# Editing a minibinder against 6-O-methylguanine-DNA methyltransferase

The target is 6-O-methylguanine-DNA methyltransferase from Debaryomycetaceae.

Target sequence: MRLTDESKAFHFGVYSIVFQIPYGKVTSYGHIAYLLNKPQNSRQVGSSLKHCSFIISQLNENLDPSNSDWLNVNELPWWRVVSSSGKISPREANGQYIQRDKLLQENVAVSEGHMVDMDEYGWFPEDINY

Starting binder: LSEEDLEYFLNMMFEHADIINAAFDRFPIEDDDDLERAAAEFSRRNPEITEEEFLAYAREYLA

Structure prediction before any mutation:
Amino acid sequence: MRLTDESKAFHFGVYSIVFQIPYGKVTSYGHIAYLLNKPQNSRQVGSSLKHCSFIISQLNENLDPSNSDWLNVNELPWWRVVSSSGKISPREANGQYIQRDKLLQENVAVSEGHMVDMDEYGWFPEDINY
Amino acid sequence: LSEEDLEYFLNMMFEHADIINAAFDRFPIEDDDDLERAAAEFSRRNPEITEEEFLAYAREYLA
């Protein structure tokens, strides 16, 4: 019932990419999936981020914080990931507002409709190391 | 959700990604009745995932 090695590699890749999103920029679930060479798996990227605390605890098993593969979930900038249209996810009653506040603290504007201007704030590298 | 249930959910999401993504793309879900109809049709076409398994997965994803 444990997460498989293949799924762990996918989740690790998601978090590695998310850690590289620059301050004051955002990207999309779909672009993360594209960078992972799994362009049809944007929903799985969303699941990775929704459950990141649980998944990271499994990825960190038998690692100490000095290991380069160790992930600090408290530093993961999950709020920098939005839909391709710029819409913030309404997953929890307060989660949409928490994400909005974190983006505003980085001077990323969020409209009354919970939309980010992806032309202005989008980060869409063609490839990265992860 | 227990940790056991969450592990099962995450494995299903990843292992059956093609089938699950096709279902969400093909059967737009507006309410629980739509969800139940999509699950029944999905399970009929994809017997390796039961209707109950699909419903549990879809409800967790949509929540």

Every structure and binding outcome here comes from computational prediction, and none has been measured.

## Asn21Gln

Does Asn21Gln bring about stronger binding than the starting design's? No, predicted binding weakens. Asn21, on the binder's second helix, hydrogen-bonds to the target's Gln44 and the backbone of its Gln40. The mutant cannot be placed reliably on the target. Glutamine keeps the amide but holds it one carbon farther out, perhaps overshooting these partners.

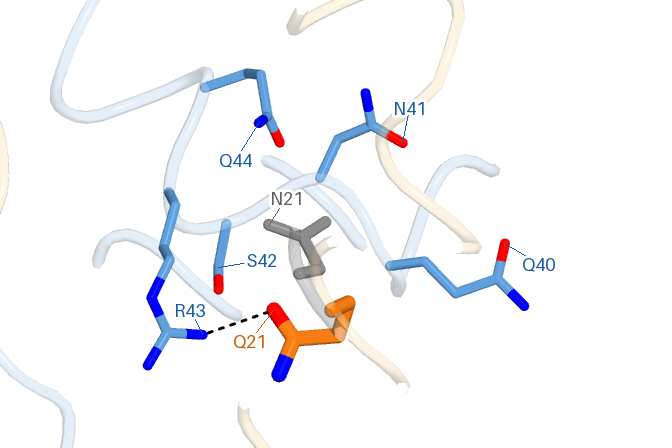
Asn21Gln near Gln40 and Gln44, with the old side chain gray, the new one orange and target residues blue. Only one of the repeated predictions is pictured each time, with dashes for its possible hydrogen bonds; the text follows the consensus of the predictions, so the two can differ.

## Leu10Ser + Asn11Leu + Ala17Asp

True or false: Leu10Ser + Asn11Leu + Ala17Asp would boost affinity. False; predicted affinity falls sharply. Leu10, on the binder's first helix, lies against the target's Leu3, His51, Phe54 and Ile55. Asn11 bonds to the target's Arg2 backbone, and Ala17 touches its Gln44. No dependable pose emerges. Small, polar serine would cover Leu10's greasy patch poorly, though any of these edits could contribute.

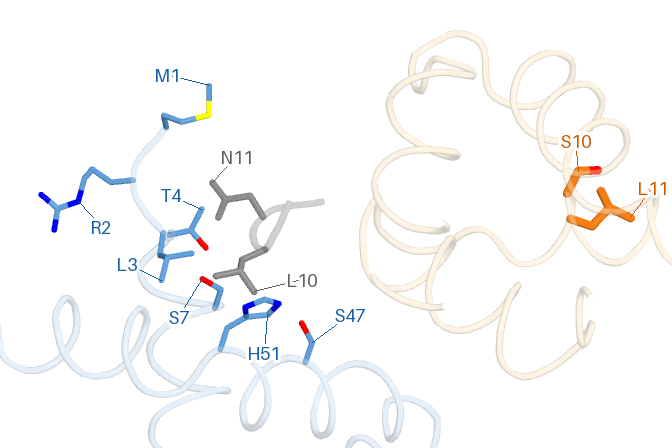
Leu10Ser and Asn11Leu, overlaid on the earlier pose near target Arg2, Leu3 and His51.

## Glu7Phe + Phe14His + Phe24Lys

Would Glu7Phe + Phe14His + Phe24Lys tighten or loosen the grip? Loosen it greatly, the model predicts. Before the edits, Glu7 meets the target's Phe54 and Gln58, Phe14 its Glu6, Ser7 and Phe10, and Phe24 its Arg43. Afterward, the binder's placement is uncertain. Lysine might repel Arg43, but its effect cannot be separated from the others.

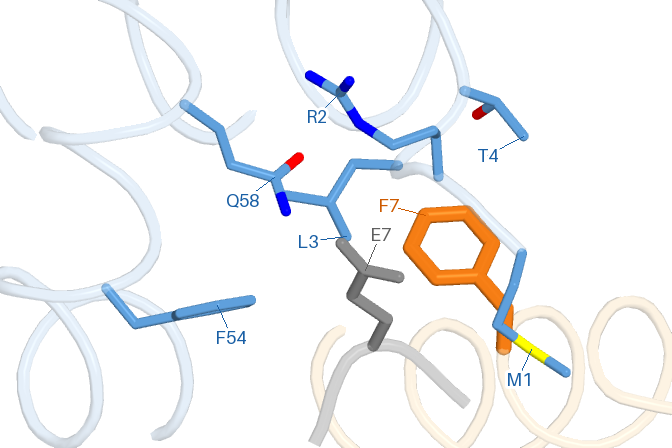
Glu7Phe, overlaid on the earlier pose near target Phe54 and Gln58.

## Glu7Asp + Leu10Tyr + Tyr61Phe

Does Glu7Asp + Leu10Tyr + Tyr61Phe strengthen binding? No, computed binding is far weaker, with no trustworthy pose. Aspartate may fall short of the target's Gln58, and tyrosine may crowd the patch that leucine fills. Tyr61, on the binder's fourth helix beside the target's Arg43, loses only its hydroxyl. Which edit matters most is unresolved.

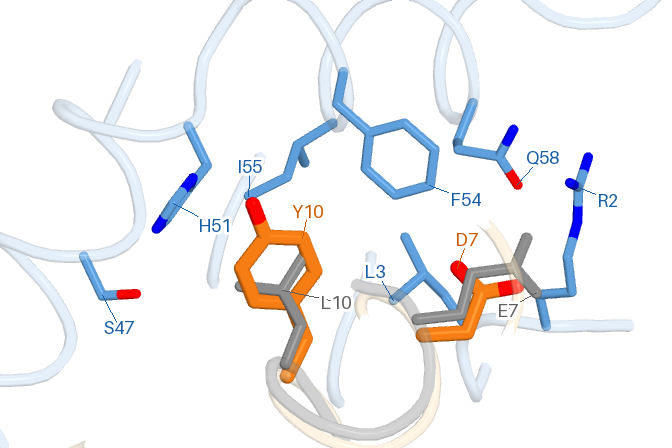
Leu10Tyr and Glu7Asp near target Leu3, Phe54, Ile55 and Gln58.

## Glu7Ile

True or false: Glu7Ile would raise affinity. False; predicted affinity stays about level. Isoleucine gives up the hydrogen bond to the target's Gln58, keeps contact with Phe54 and adds Met1, Arg2 and Leu3. The binder's Asn11 also gains a bond to the target's Thr4 backbone. These gains seem to offset the loss, and Glu7 stays.

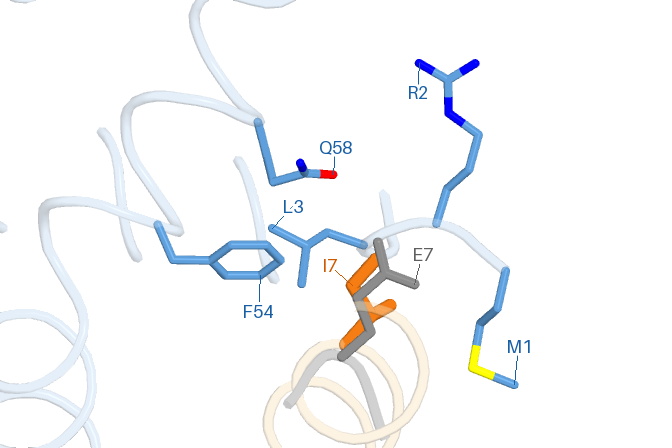
Glu7Ile among target Met1, Arg2, Leu3, Phe54 and Gln58.

## Leu6Gln

Would Leu6Gln tighten or loosen the hold? Loosen it, by prediction. The binder's Leu6 rests against the rings of the target's His51 and Phe54, while the mutant finds no convincing position. A polar amide probably covers these rings less favorably than leucine's hydrocarbon does.

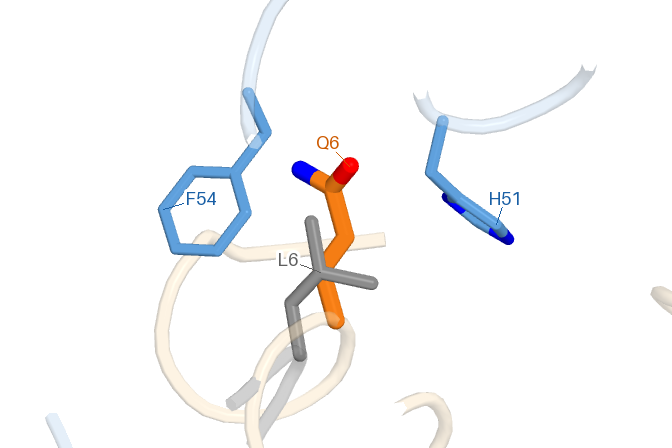
Leu6Gln beside target His51 and Phe54.

## Asn11Val

Does Asn11Val bring stronger binding? No; modelled binding roughly matches the best design so far. Valine cannot keep the bond to the target's Arg2 backbone, but touches its Met1 and Leu3. The binder's Glu7 trades Gln58 for the Leu3 backbone, and its Leu10 loses contact with Leu3. This region appears to accept several arrangements, and Asn11 stays.

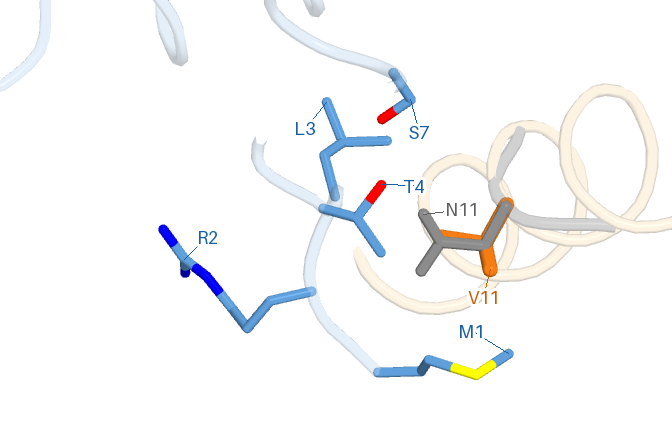
Asn11Val near target Met1, Arg2 and Leu3.

## Asp25Gln

True or false: Asp25Gln would increase affinity. False; expected affinity goes down. Asp25, on the binder's second helix, forms a salt bridge with the target's Arg43. Neutral glutamine cannot supply that charge attraction, which may explain why the mutant's pose is doubtful.

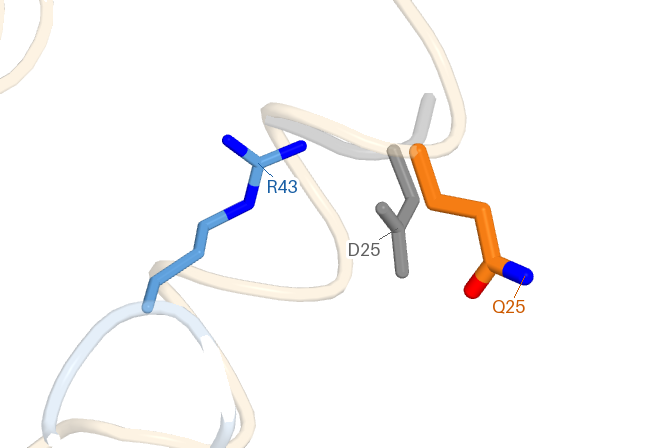
Asp25Gln beside target Arg43.

## Glu4Ile + Leu6Phe + Glu7Lys

Would Glu4Ile + Leu6Phe + Glu7Lys tighten or loosen the grip? Loosen it substantially in the prediction, leaving no reliable pose. Glu4 has no lasting target contact, but Leu6 and Glu7 both lean on the target's Phe54. Extra bulk beside a reversed charge could disturb that fit, though neither edit is isolated. The starting binder remains the best design so far.

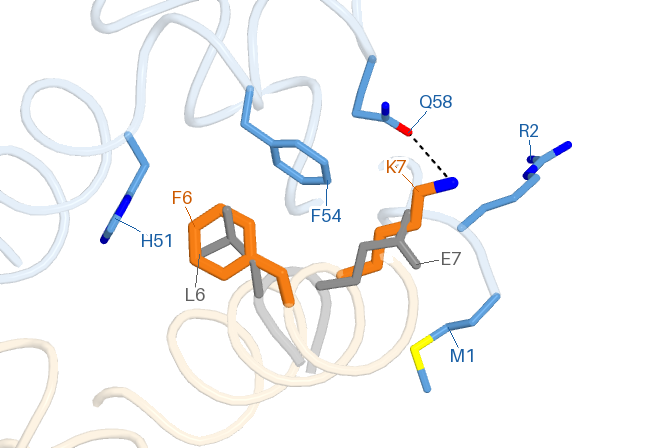
Glu7Lys and Leu6Phe near target His51, Phe54 and Gln58.

## Pro47Gly

Does Pro47Gly bring stronger binding? Yes, stronger binding is predicted, and this mutant becomes the best design so far. Position 47 lies in a binder loop, where neither residue steadily touches the target. Elsewhere, the binder's Asn11 gains the target's Met1, and Phe14 exchanges Glu6 for His11 and Gln44. The binder's Leu10 loses His51, and Asn21 loses the Gln40 backbone. These shifts do not clearly explain the gain; flexible glycine may let the helices settle differently.

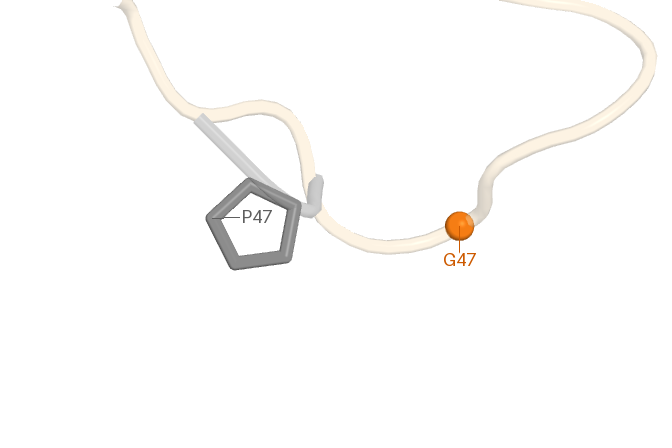
Pro47Gly, with the old binder overlaid on the new pose and no target residue near enough to draw.

## Met13Glu + Phe14Asp + Asn21Asp

True or false: Met13Glu + Phe14Asp + Asn21Asp would boost affinity. False; computed affinity drops steeply, and the binder cannot be positioned with confidence. Met13 lies against the target's Arg43, Gln44 and Ser47, while Phe14 and Asn21 also contact Gln44. Gathering negative charges here may be costly, and Asp21 cannot donate a side-chain hydrogen bond. The result does not rule out each edit individually.

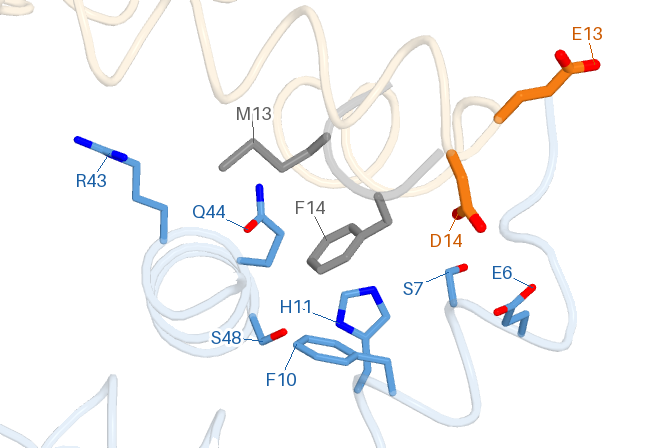
Phe14Asp and Met13Glu, overlaid on the earlier pose near target Ser7, His11, Arg43 and Gln44.

## Met13Glu + Ala17Pro + Asp32Glu

Would Met13Glu + Ala17Pro + Asp32Glu tighten or loosen the hold? Tighten it, the model predicts, and all three edits carry forward. Glu13 gives up methionine's contact with the target's Arg43 but hydrogen-bonds to Gln44 and Ser47. Pro17 touches Asn41 as well as Gln44. On the binder's third helix, Asp32 only grazes the target's Lys50, whereas the longer Glu32 forms a salt bridge. The binder's Asn21 switches from Gln44 to Arg43. Each edit could help, so the credit is shared.

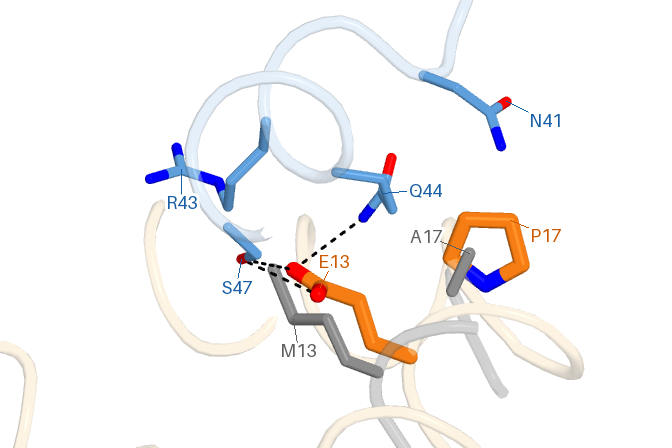
Met13Glu and Ala17Pro near target Asn41, Arg43, Gln44 and Ser47.

## Leu6Phe + Phe24Tyr + Glu36Met

Does Leu6Phe + Phe24Tyr + Glu36Met improve binding? No, predicted binding weakens greatly. The binder's Phe6 and Tyr24 keep their predecessors' partners. Met36, however, loses glutamate's salt bridge to the target's Lys50 and hydrogen bond to His51, which it now merely brushes. The binder's Asp33 loses its Lys50 bridge too. This broken network is the likeliest cause, although the ring edits may contribute.

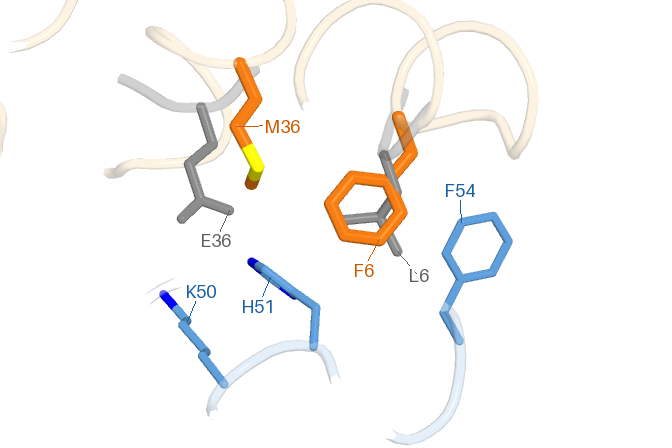
Leu6Phe and Glu36Met near target Lys50, His51 and Phe54.

## Pro17Arg + Asn21Glu + Asp33Gly

True or false: Pro17Arg + Asn21Glu + Asp33Gly would raise affinity. False; expected affinity plunges, and no credible pose remains. Arginine replaces a compact contact with the target's Asn41 and Gln44, and glutamate replaces the amide bonded to its Arg43. Glycine removes a bridge to Lys50 and may destabilize the binder's third helix. Any of these could be responsible.

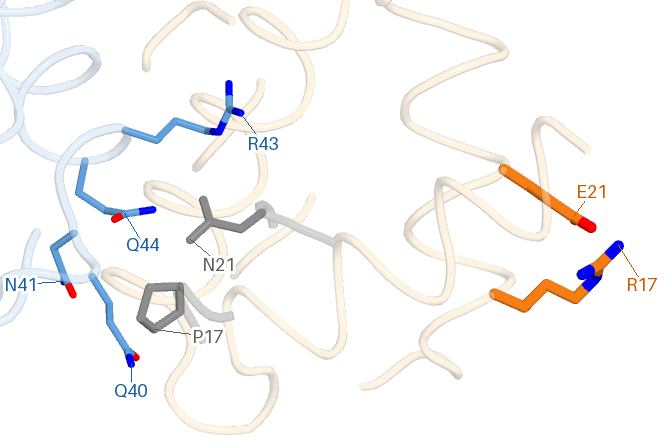
Pro17Arg and Asn21Glu, overlaid on the earlier pose near target Asn41, Arg43 and Gln44.

## Glu13Gln + Glu32Lys + Asp33Glu

Would Glu13Gln + Glu32Lys + Asp33Glu tighten or loosen the grip? Loosen it, according to the model. Gln13 keeps the hydrogen bond to the target's Ser47 but loses the one to Gln44. Neither Lys32 nor Glu33 holds the target's Lys50, and the binder's Glu36 loses its bond to His51. A restored bridge from the binder's Asp25 to Arg43 evidently does not compensate. Both charge and reach may matter around Lys50.

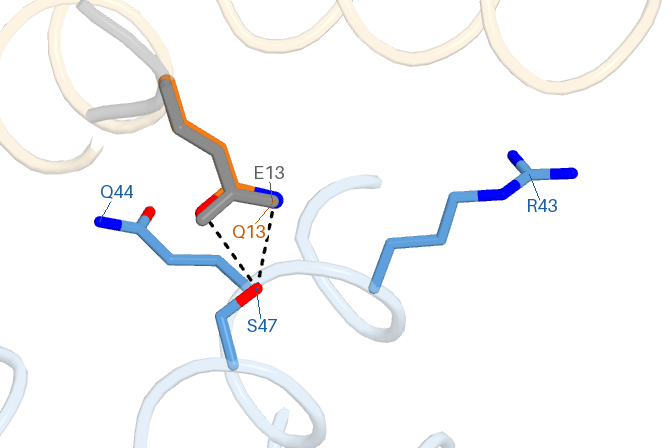
Glu13Gln near target Arg43, Gln44 and Ser47.

## Phe14Asp + Glu53Ala + Ala56Glu

Does Phe14Asp + Glu53Ala + Ala56Glu bring stronger binding? Yes, predicted binding strengthens, and all three edits are kept. Phe14 rests against the target's Glu6, Ser7 and Phe10, whereas Asp14 hydrogen-bonds to Ser7 and His11. The binder's Asn21 returns from Arg43 to Gln44. Positions 53 and 56, on the fourth helix, have no lasting target contact, so Asp14 is the plausible but unproven source of the gain. Glu13 and Asp14 can therefore coexist, casting suspicion on Asn21Asp in the earlier mutant, although the background differs.

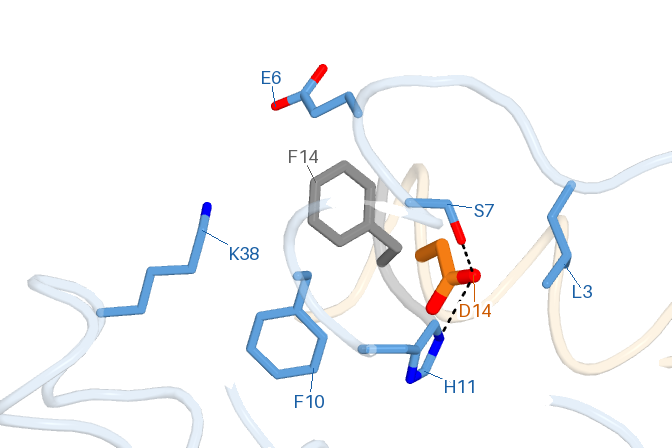
Phe14Asp near target Glu6, Ser7, Phe10 and His11.

## Asp25Glu

True or false: Asp25Glu would boost affinity. False; modelled affinity is about unchanged. By now the binder's Asp25 only skims the target's Arg43, and Glu25 makes no steady contact. The binder's Glu32 picks up a bridge to Arg43, while its Asp14 stops packing against His11. Position 25 may matter less in this background, or keeping its charge may suffice. Asp25 stays.

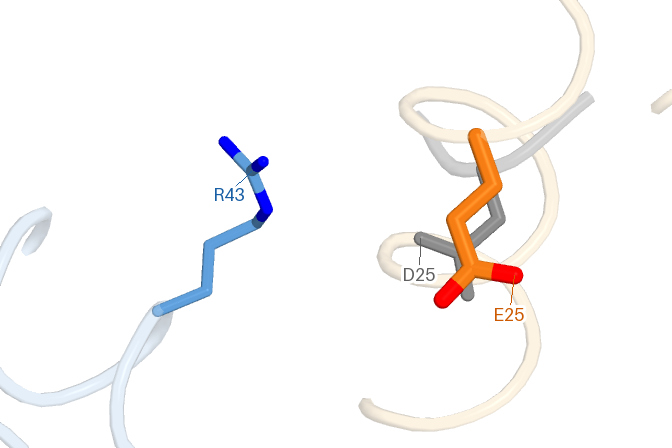
Asp25Glu near target Arg43.

## What the predictions favor

The best design overall carries Met13Glu + Phe14Asp + Ala17Pro + Asp32Glu + Pro47Gly + Glu53Ala + Ala56Glu. It is predicted to bind far better than the start, with a confidently modelled interface.

Final binder: LSEEDLEYFLNMEDEHPDIINAAFDRFPIEDEDDLERAAAEFSRRNGEITEEAFLEYAREYLA

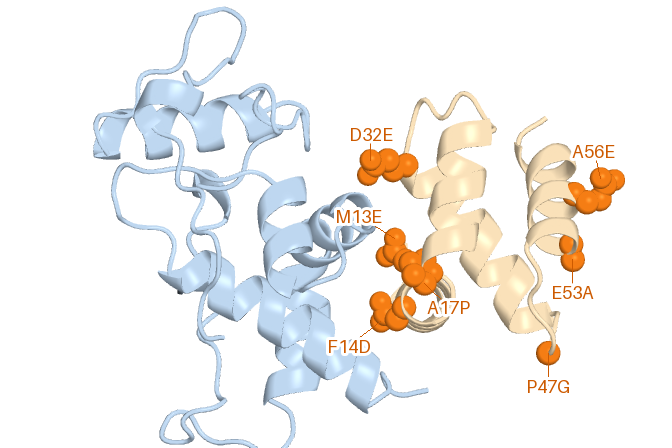
The final complex, with the target pale blue, the binder pale orange and side chains that differ from the start as orange spheres.

The predictions favor leucines at binder positions 6 and 10, covering the target's Leu3, His51, Phe54 and Ile55. Nearby, positions 7 and 11 each tolerate a branched hydrophobic side chain.

The target's polar surface appears to want hydrogen-bond partners of suitable length: Glu13 for Gln44 and Ser47, Asp14 for Ser7 and His11, and Asn21 for Gln44 and the Gln40 backbone. Compact Pro17 fits against Asn41 and Gln44, and Phe24 against Arg43. The target's Lys50 favors an acidic cluster of Glu32, Asp33 and Glu36, with the last also bonding to His51. Away from the interface, glycine is preferred to proline at binder position 47.

The predictions argue against glutamine at binder position 6 or 21, and against neutralizing Asp25 while it bridges to Arg43. Less certainly, because those edits come in groups, they discourage replacing Leu10, putting phenylalanine at position 6, making position 21 acidic or removing negative charge near the target's Lys50.